User: The target is the leucine-responsive regulatory protein from Pseudomonadota: MKDSDGSLTLDRIDLKILSKLQKNGRITNQELADSVGLSASPCLSRVRRMEKAGVIIGYQTHIELAKLCRYVDVIAAITLNNHSLEDFELFESAIQSMRYVVNCTKVSGPIDYLAHFICPDISAYQLLSDELLKIGPKVSNLSSYIVLKSIKPYRGFAFEDLIEPCAKTSE

The starting binder is a nanobody: QLQLVESGGGLVQAGGSMRLSCAASGTLSILEMGWHRQAPGKQRELVAKIVAETINYDDSVKGRFTISRDNTKNTVYLQMNSLKVEDTAVYYCAAVSVLNQDYTYWGQGTQVTVSS

Here is the predicted structure of the unmutated complex.
Amino acid sequence: MKDSDGSLTLDRIDLKILSKLQKNGRITNQELADSVGLSASPCLSRVRRMEKAGVIIGYQTHIELAKLCRYVDVIAAITLNNHSLEDFELFESAIQSMRYVVNCTKVSGPIDYLAHFICPDISAYQLLSDELLKIGPKVSNLSSYIVLKSIKPYRGFAFEDLIEPCAKTSE
Amino acid sequence: QLQLVESGGGLVQAGGSMRLSCAASGTLSILEMGWHRQAPGKQRELVAKIVAETINYDDSVKGRFTISRDNTKNTVYLQMNSLKVEDTAVYYCAAVSVLNQDYTYWGQGTQVTVSS
């Protein structure tokens, strides 16, 4: 039966499966099953359950774009004039409509958003940033930073350190 | 709201030239304008597009077709030189606005026929 709040309960095998999949999303089901001590059918069942529950939200290929084309890589720090719910929602809707925005995070502190743009040229970036200044919510500041080099691209988080306790106290 | 009106199509002999134009009207800021074509029995395919200052061509038209844009009039042009019978298609203007980049606005299309 489900817990009283309806939440999904994951066991240690499920967590091992998640760790393996983050490291190698192309791992075969047989290899995954072997690595966590299952036969293929129960391993696949656990993966499908976690996909259906939204724990596994997708799989992505990492692509080195610099080998394929020229592009402009910009991080924008954006502050809105008003901090009303309506202004946040309007800004967020505009950002979500822009396919050249590859990431946007709402943050605390003196700025409201960090937005990451991958554009074919600087003029395309200027069109997008100008539109945010003119048509979107009242932006009080937009500071643009051209990315010169990616030092450590995101390749996953330290899953095992974050999820499993340092000491096994749940016995 | 964006409306696109193509002009300039028609009949031309192989080896000839033709210029298409497309005027965009409306209040939206435009990120991308370009041309697609659909030959009889085939899928619509990209011919050329311009995004801000960046231009892309389909390999089949490189060196023969030139896309250009008049920013003061929101108008895009396709100069087609050295036309071949296989260039025969309905040519569609396409545009993408800055704020709704997942949606493509289409013109009604203009027929280009290249006779041998």

Where does it sit?

Reply: On target helices carrying Ser97, Ala124, Leu127, Leu128 and Glu131, and loops carrying Arg99, Tyr100, Pro120 and Asp121. Numbering is sequential along each chain, with no antibody scheme. All structures and outcomes here are computed, and no binding has been measured.

User: Binder Val51 lies against target Tyr100, and binder Gln101 hydrogen-bonds to target Ser97 and Arg99. After p.Val51Glu + p.Gln101Tyr, how well does the nanobody bind?

Reply: Probably far less well, so the starting design remains the parent, our best so far. No reliable pose emerges. A buried charge or an oversized ring could be responsible.

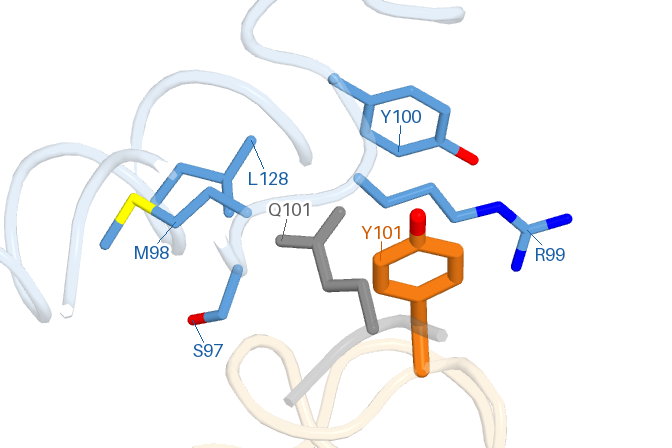
Replacement p.Gln101Tyr near target Ser97, Arg99 and Tyr100, with the old side chain gray, the new orange and the target blue. The close-ups each come from a single predicted structure, whose polar contacts are dashed; the description keeps to bonds found in a majority of the models.

User: Binder Ser29 hydrogen-bonds to target Glu131, and binder Leu31 touches target Tyr100. Rank p.Ser29Lys + p.Leu31Ile against the parent.

Reply: The variant is predicted to bind more strongly and becomes the parent. Lys29 lies along target Leu127 and Glu131, while Ile31 reaches target Tyr100, Ala124 and Leu128. Broader hydrophobic coverage may help, though neither replacement can take sole credit.

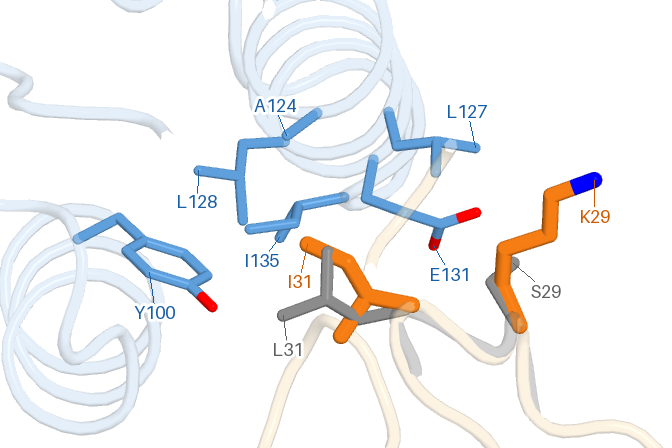
Replacements p.Ser29Lys + p.Leu31Ile near target Tyr100, Leu127 and Glu131.

User: Binder Val98 nestles against target Leu127, Leu128 and Glu131. How does p.Val98Trp affect affinity?

Reply: Predicted affinity falls sharply. The binder cannot be placed with confidence, which suggests that an indole is too large for this spot against the helix.

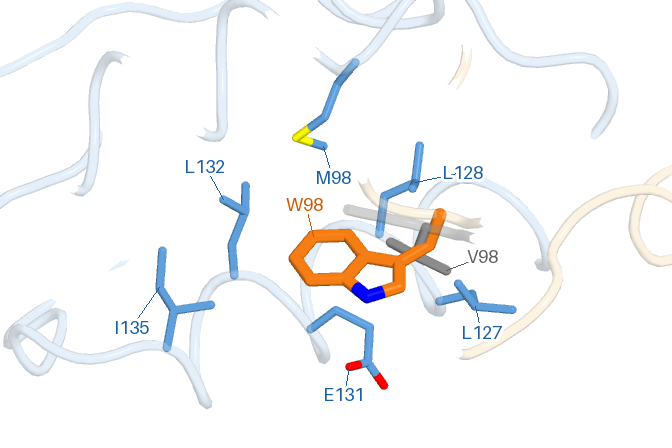
Replacement p.Val98Trp near target Leu127, Leu128 and Glu131.

User: Binder Asn100 grazes target Ser97, and binder Asp102 grazes target Gln96 and Ser97. Does p.Asn100Asp + p.Asp102Glu strengthen binding?

Reply: No, modelled binding weakens. Both new residues only brush the target, while binder Leu99 gains contact with target Ile135. These contacts do not explain the loss.

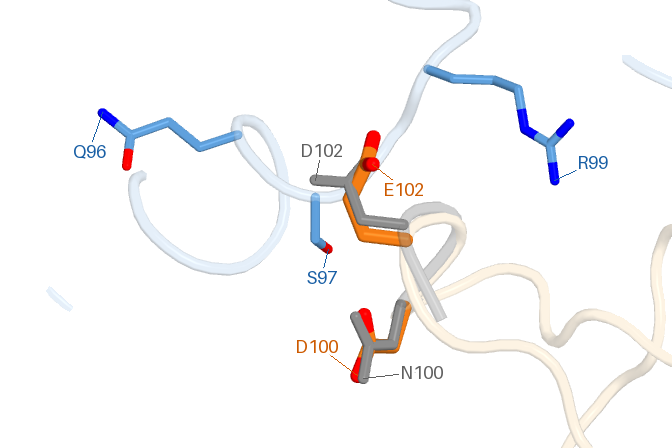
Replacements p.Asn100Asp + p.Asp102Glu near target Gln96, Ser97 and Arg99.

User: Binder Lys29 rests on target Leu127 and Glu131, while binder Thr104 has no lasting contact. How is binding after p.Lys29Ser + p.Thr104Asp?

Reply: It is expected to be weaker. Ser29 hydrogen-bonds to target Glu131 but misses Leu127, and binder Asp104 stays unengaged. Losing lysine's long chain or making the binder more negative could each matter.

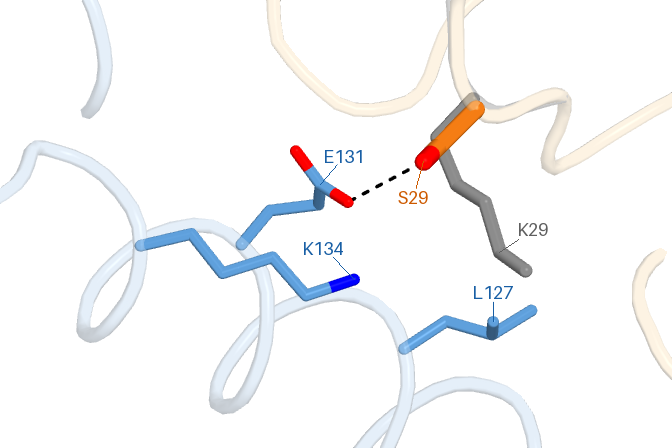
Replacement p.Lys29Ser near target Leu127, Glu131 and Lys134.

User: Binder Leu99 touches target Glu131, and its backbone hydrogen-bonds to target Ser97. Which binds more strongly, p.Leu99Arg or the parent?

Reply: They look equivalent in the prediction, so the parent stays. The arginine keeps those contacts, reaches target Ala94 and forms a salt bridge with Glu131. Binder Ile31 gains target Leu127, but binder Lys29 now sits near target Lys134, where repulsion may offset the gains.

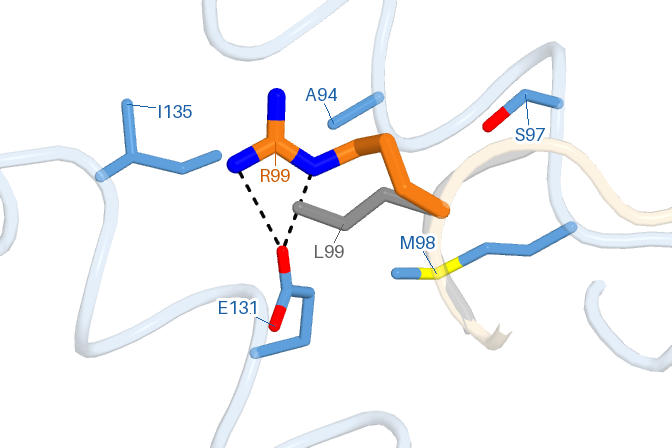
Replacement p.Leu99Arg near target Ala94, Ser97 and Glu131.

User: Binder Asp102 skims target Gln96 and Ser97. Evaluate the effect of p.Asp102Glu alone.

Reply: Computed affinity shows no discernible change, and the parent stays. The longer acid still only skims those residues. This points to p.Asn100Asp, alone or in combination, as the earlier pair's liability.

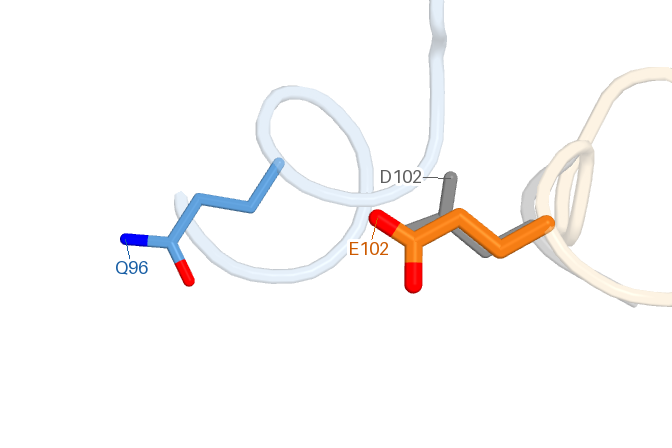
Replacement p.Asp102Glu near target Gln96.

User: Binder Gln101 lies along target Ser97, Met98 and Arg99, beside the loosely engaged binder Asp102. Does p.Gln101His + p.Asp102Lys give stronger binding?

Reply: No, predicted binding weakens greatly. His101 keeps similar contacts and Lys102 has no steady partner, so contacts explain little. Histidine may fit less well, or lysine may repel target Arg99.

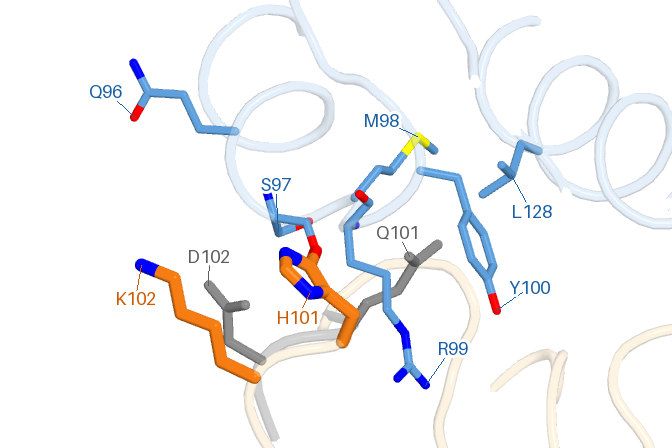
Replacements p.Gln101His + p.Asp102Lys near target Ser97, Met98 and Arg99.

User: Binder Leu99 meets target Ser97 and Glu131, while binder Tyr103 makes no stable contact. How well does p.Leu99Arg + p.Tyr103Arg bind?

Reply: Better, by prediction, and it becomes the parent. Binder Arg99 lies against target Ala94 and Ile135 and forms a salt bridge with Glu131. Binder Ile31 gains target Leu127, and binder Asn100 settles against target Ser97. Since p.Leu99Arg alone is neutral, Arg103 seems to contribute despite lacking a steady contact, perhaps through charge or loop shape.

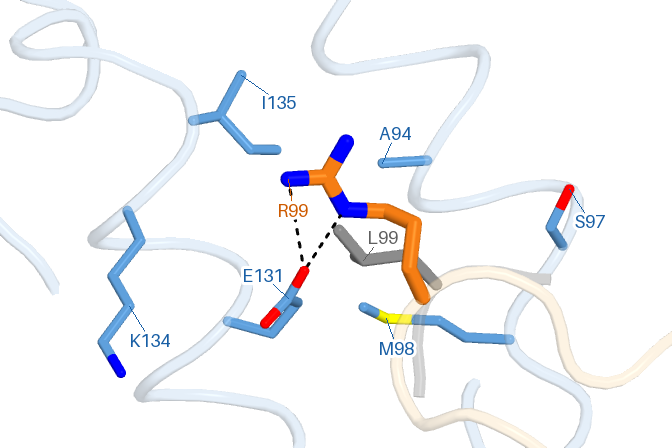
Replacement p.Leu99Arg near target Ala94, Glu131 and Ile135.

User: Binder Asp102 still hardly reaches target Gln96 and Ser97. Rank p.Asp102Glu against this parent.

Reply: The variant is modelled as stronger and becomes the parent. Glu102 rests against target Ser97, and binder Glu32 regains the salt bridge it makes with target Arg99 in the starting design. The extra methylene, neutral earlier, may pay off only in the arginine-bearing loop.

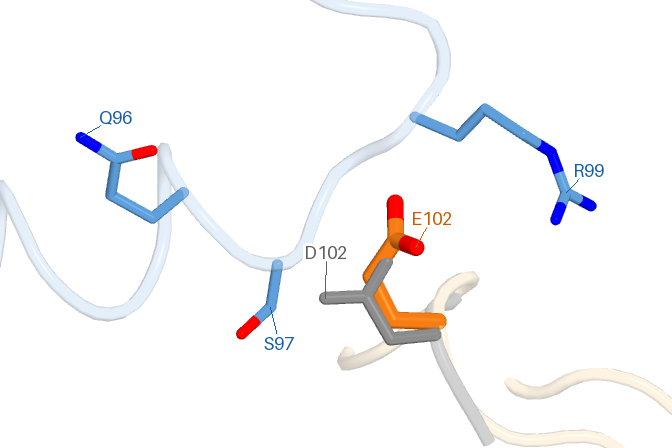
Replacement p.Asp102Glu near target Gln96, Ser97 and Arg99.

User: Binder Val51 contacts target Tyr100 and Pro120, and binder Arg99 contacts target Glu131 and Ile135. What does p.Val51Pro + p.Arg99Ser do to affinity?

Reply: Predicted affinity drops steeply, with no dependable pose. Proline may distort CDR2, and serine lacks arginine's reach, but their effects cannot be separated.

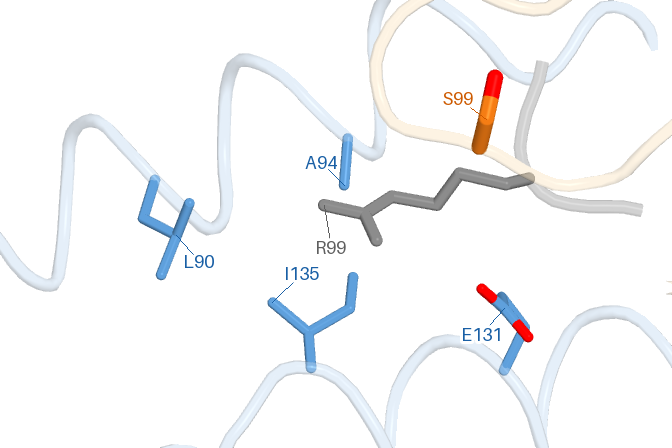
Replacement p.Arg99Ser, overlaid on the parent's pose, near target Ala94, Glu131 and Ile135.

User: Binder Ala52 sits against target Ser123 and Ala124, and binder Arg99 against target Glu131 and Ile135. Does p.Ala52Gly + p.Arg99Leu improve binding?

Reply: No, computed binding weakens. Without the methyl group, Gly52 only brushes the target. Leu99 gains a backbone hydrogen bond to target Ser97 but misses Ile135. Binder Lys29 picks up target Glu131, yet binder Glu53 loses its hydrogen bond to target Ser123, and binder Asn100 eases off target Ser97. Looser packing in either loop could account for the decline.

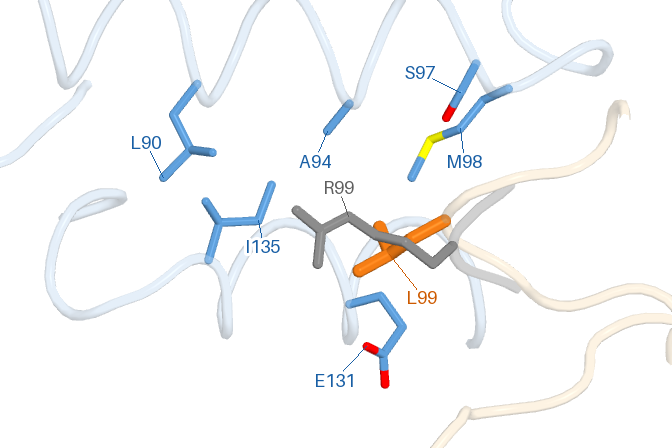
Replacement p.Arg99Leu near target Ser97, Glu131 and Ile135.

User: Binder Arg99 covers target Glu131 and Ile135, and binder Glu102 meets target Ser97. How is binding after p.Arg99Leu + p.Glu102Asp?

Reply: It is predicted to be weaker. Leu99 again hydrogen-bonds to target Ser97 and misses Ile135, while binder positions 100 and 102 lose their packing against target Ser97. Binder Arg103 is still present, so it apparently cannot sustain the gains without the longer side chains.

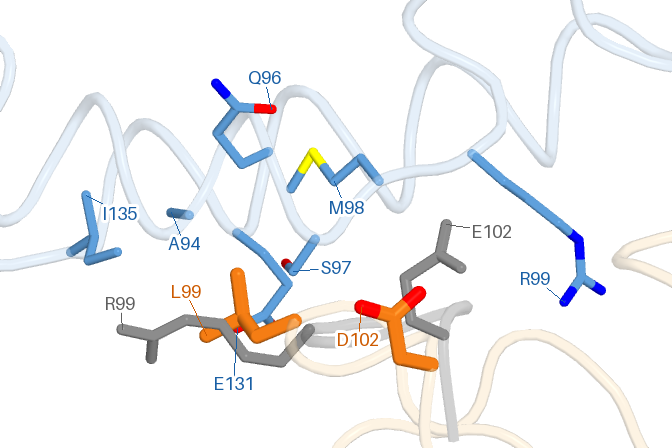
Replacements p.Arg99Leu + p.Glu102Asp near target Ser97, Glu131 and Ile135.

User: Binder Gln101 hydrogen-bonds to target Ser97 and Arg99 and touches target Met98 and Tyr100. Which is stronger, p.Gln101Asn or the parent?

Reply: The parent, by a wide predicted margin. Asn101 loses target Tyr100 and one hydrogen bond to target Arg99, while binder Lys29 and Ile31 both leave target Leu127. Holding the same amide on a shorter chain may shift how the whole binder sits.

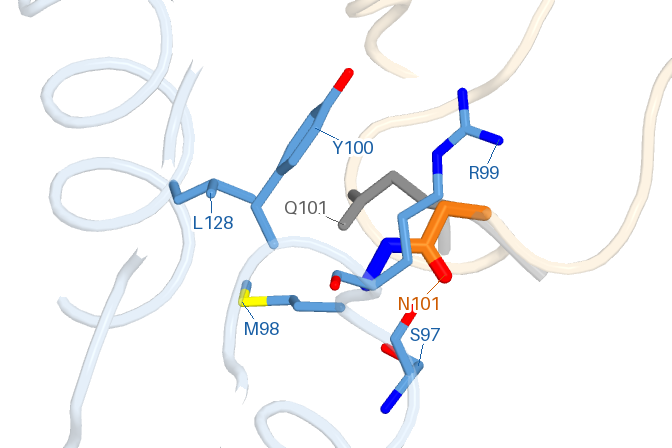
Replacement p.Gln101Asn near target Met98, Arg99 and Tyr100.

User: Binder Ile31 contacts target Tyr100, Ala124, Leu127 and Leu128, and binder Ala52 contacts target Ser123 and Ala124. Evaluate p.Ile31Leu + p.Ala52Tyr.

Reply: Modelled affinity decreases greatly, and no credible pose remains. The starting design accommodates Leu31, so crowding by tyrosine is the likelier cause, though no variant isolates it.

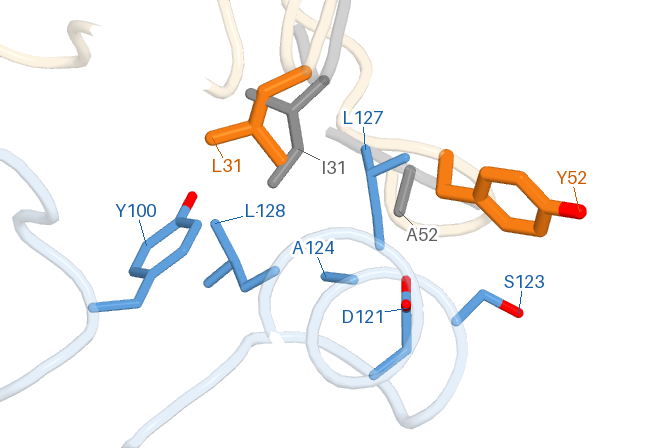
Replacements p.Ile31Leu + p.Ala52Tyr near target Tyr100, Ser123 and Ala124.

User: Which design is best overall?

Reply: The one carrying p.Ser29Lys + p.Leu31Ile + p.Leu99Arg + p.Asp102Glu + p.Tyr103Arg: QLQLVESGGGLVQAGGSMRLSCAASGTLKIIEMGWHRQAPGKQRELVAKIVAETINYDDSVKGRFTISRDNTKNTVYLQMNSLKVEDTAVYYCAAVSVRNQERTYWGQGTQVTVSS

It is predicted to bind far better than the start, with a confidently modelled interface.

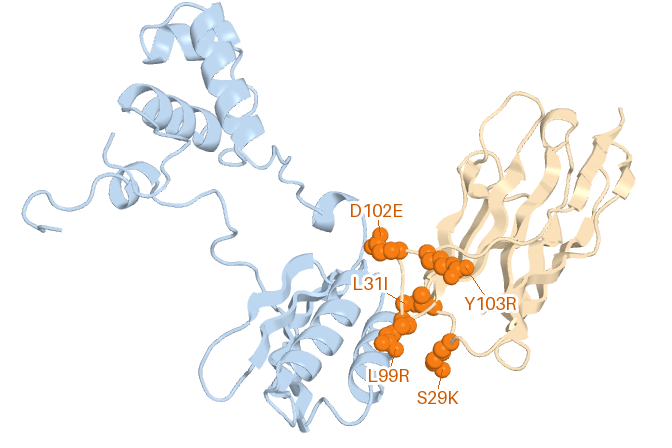
The final complex, with the target pale blue, the binder pale orange and the changed side chains as orange spheres.

User: What does this target want from a binder?

Reply: The predictions favor compact hydrophobic side chains at binder Ile31, Val51 and Val98, covering target Tyr100, Pro120, Leu127 and Leu128. Small binder Ala52 fits against the helix, while binder Glu53 and Thr54, never varied, hydrogen-bond to target Asp121. Binder Gln101 appears to have the length and amide needed along target Ser97 to Tyr100.

Around that core, they favor long, charged binder residues: Lys29 on target Leu127, Arg99 on target Glu131 and Ile135, and Glu32 paired with target Arg99. Binder Glu102 helps once binder Arg99 and Arg103 are present.

They disfavor bulk at binder position 98 and shortening at 101. On the less certain evidence of paired replacements, they also argue against glutamate or proline at 51, glycine or tyrosine at 52, aspartate at 100 and rings at 101.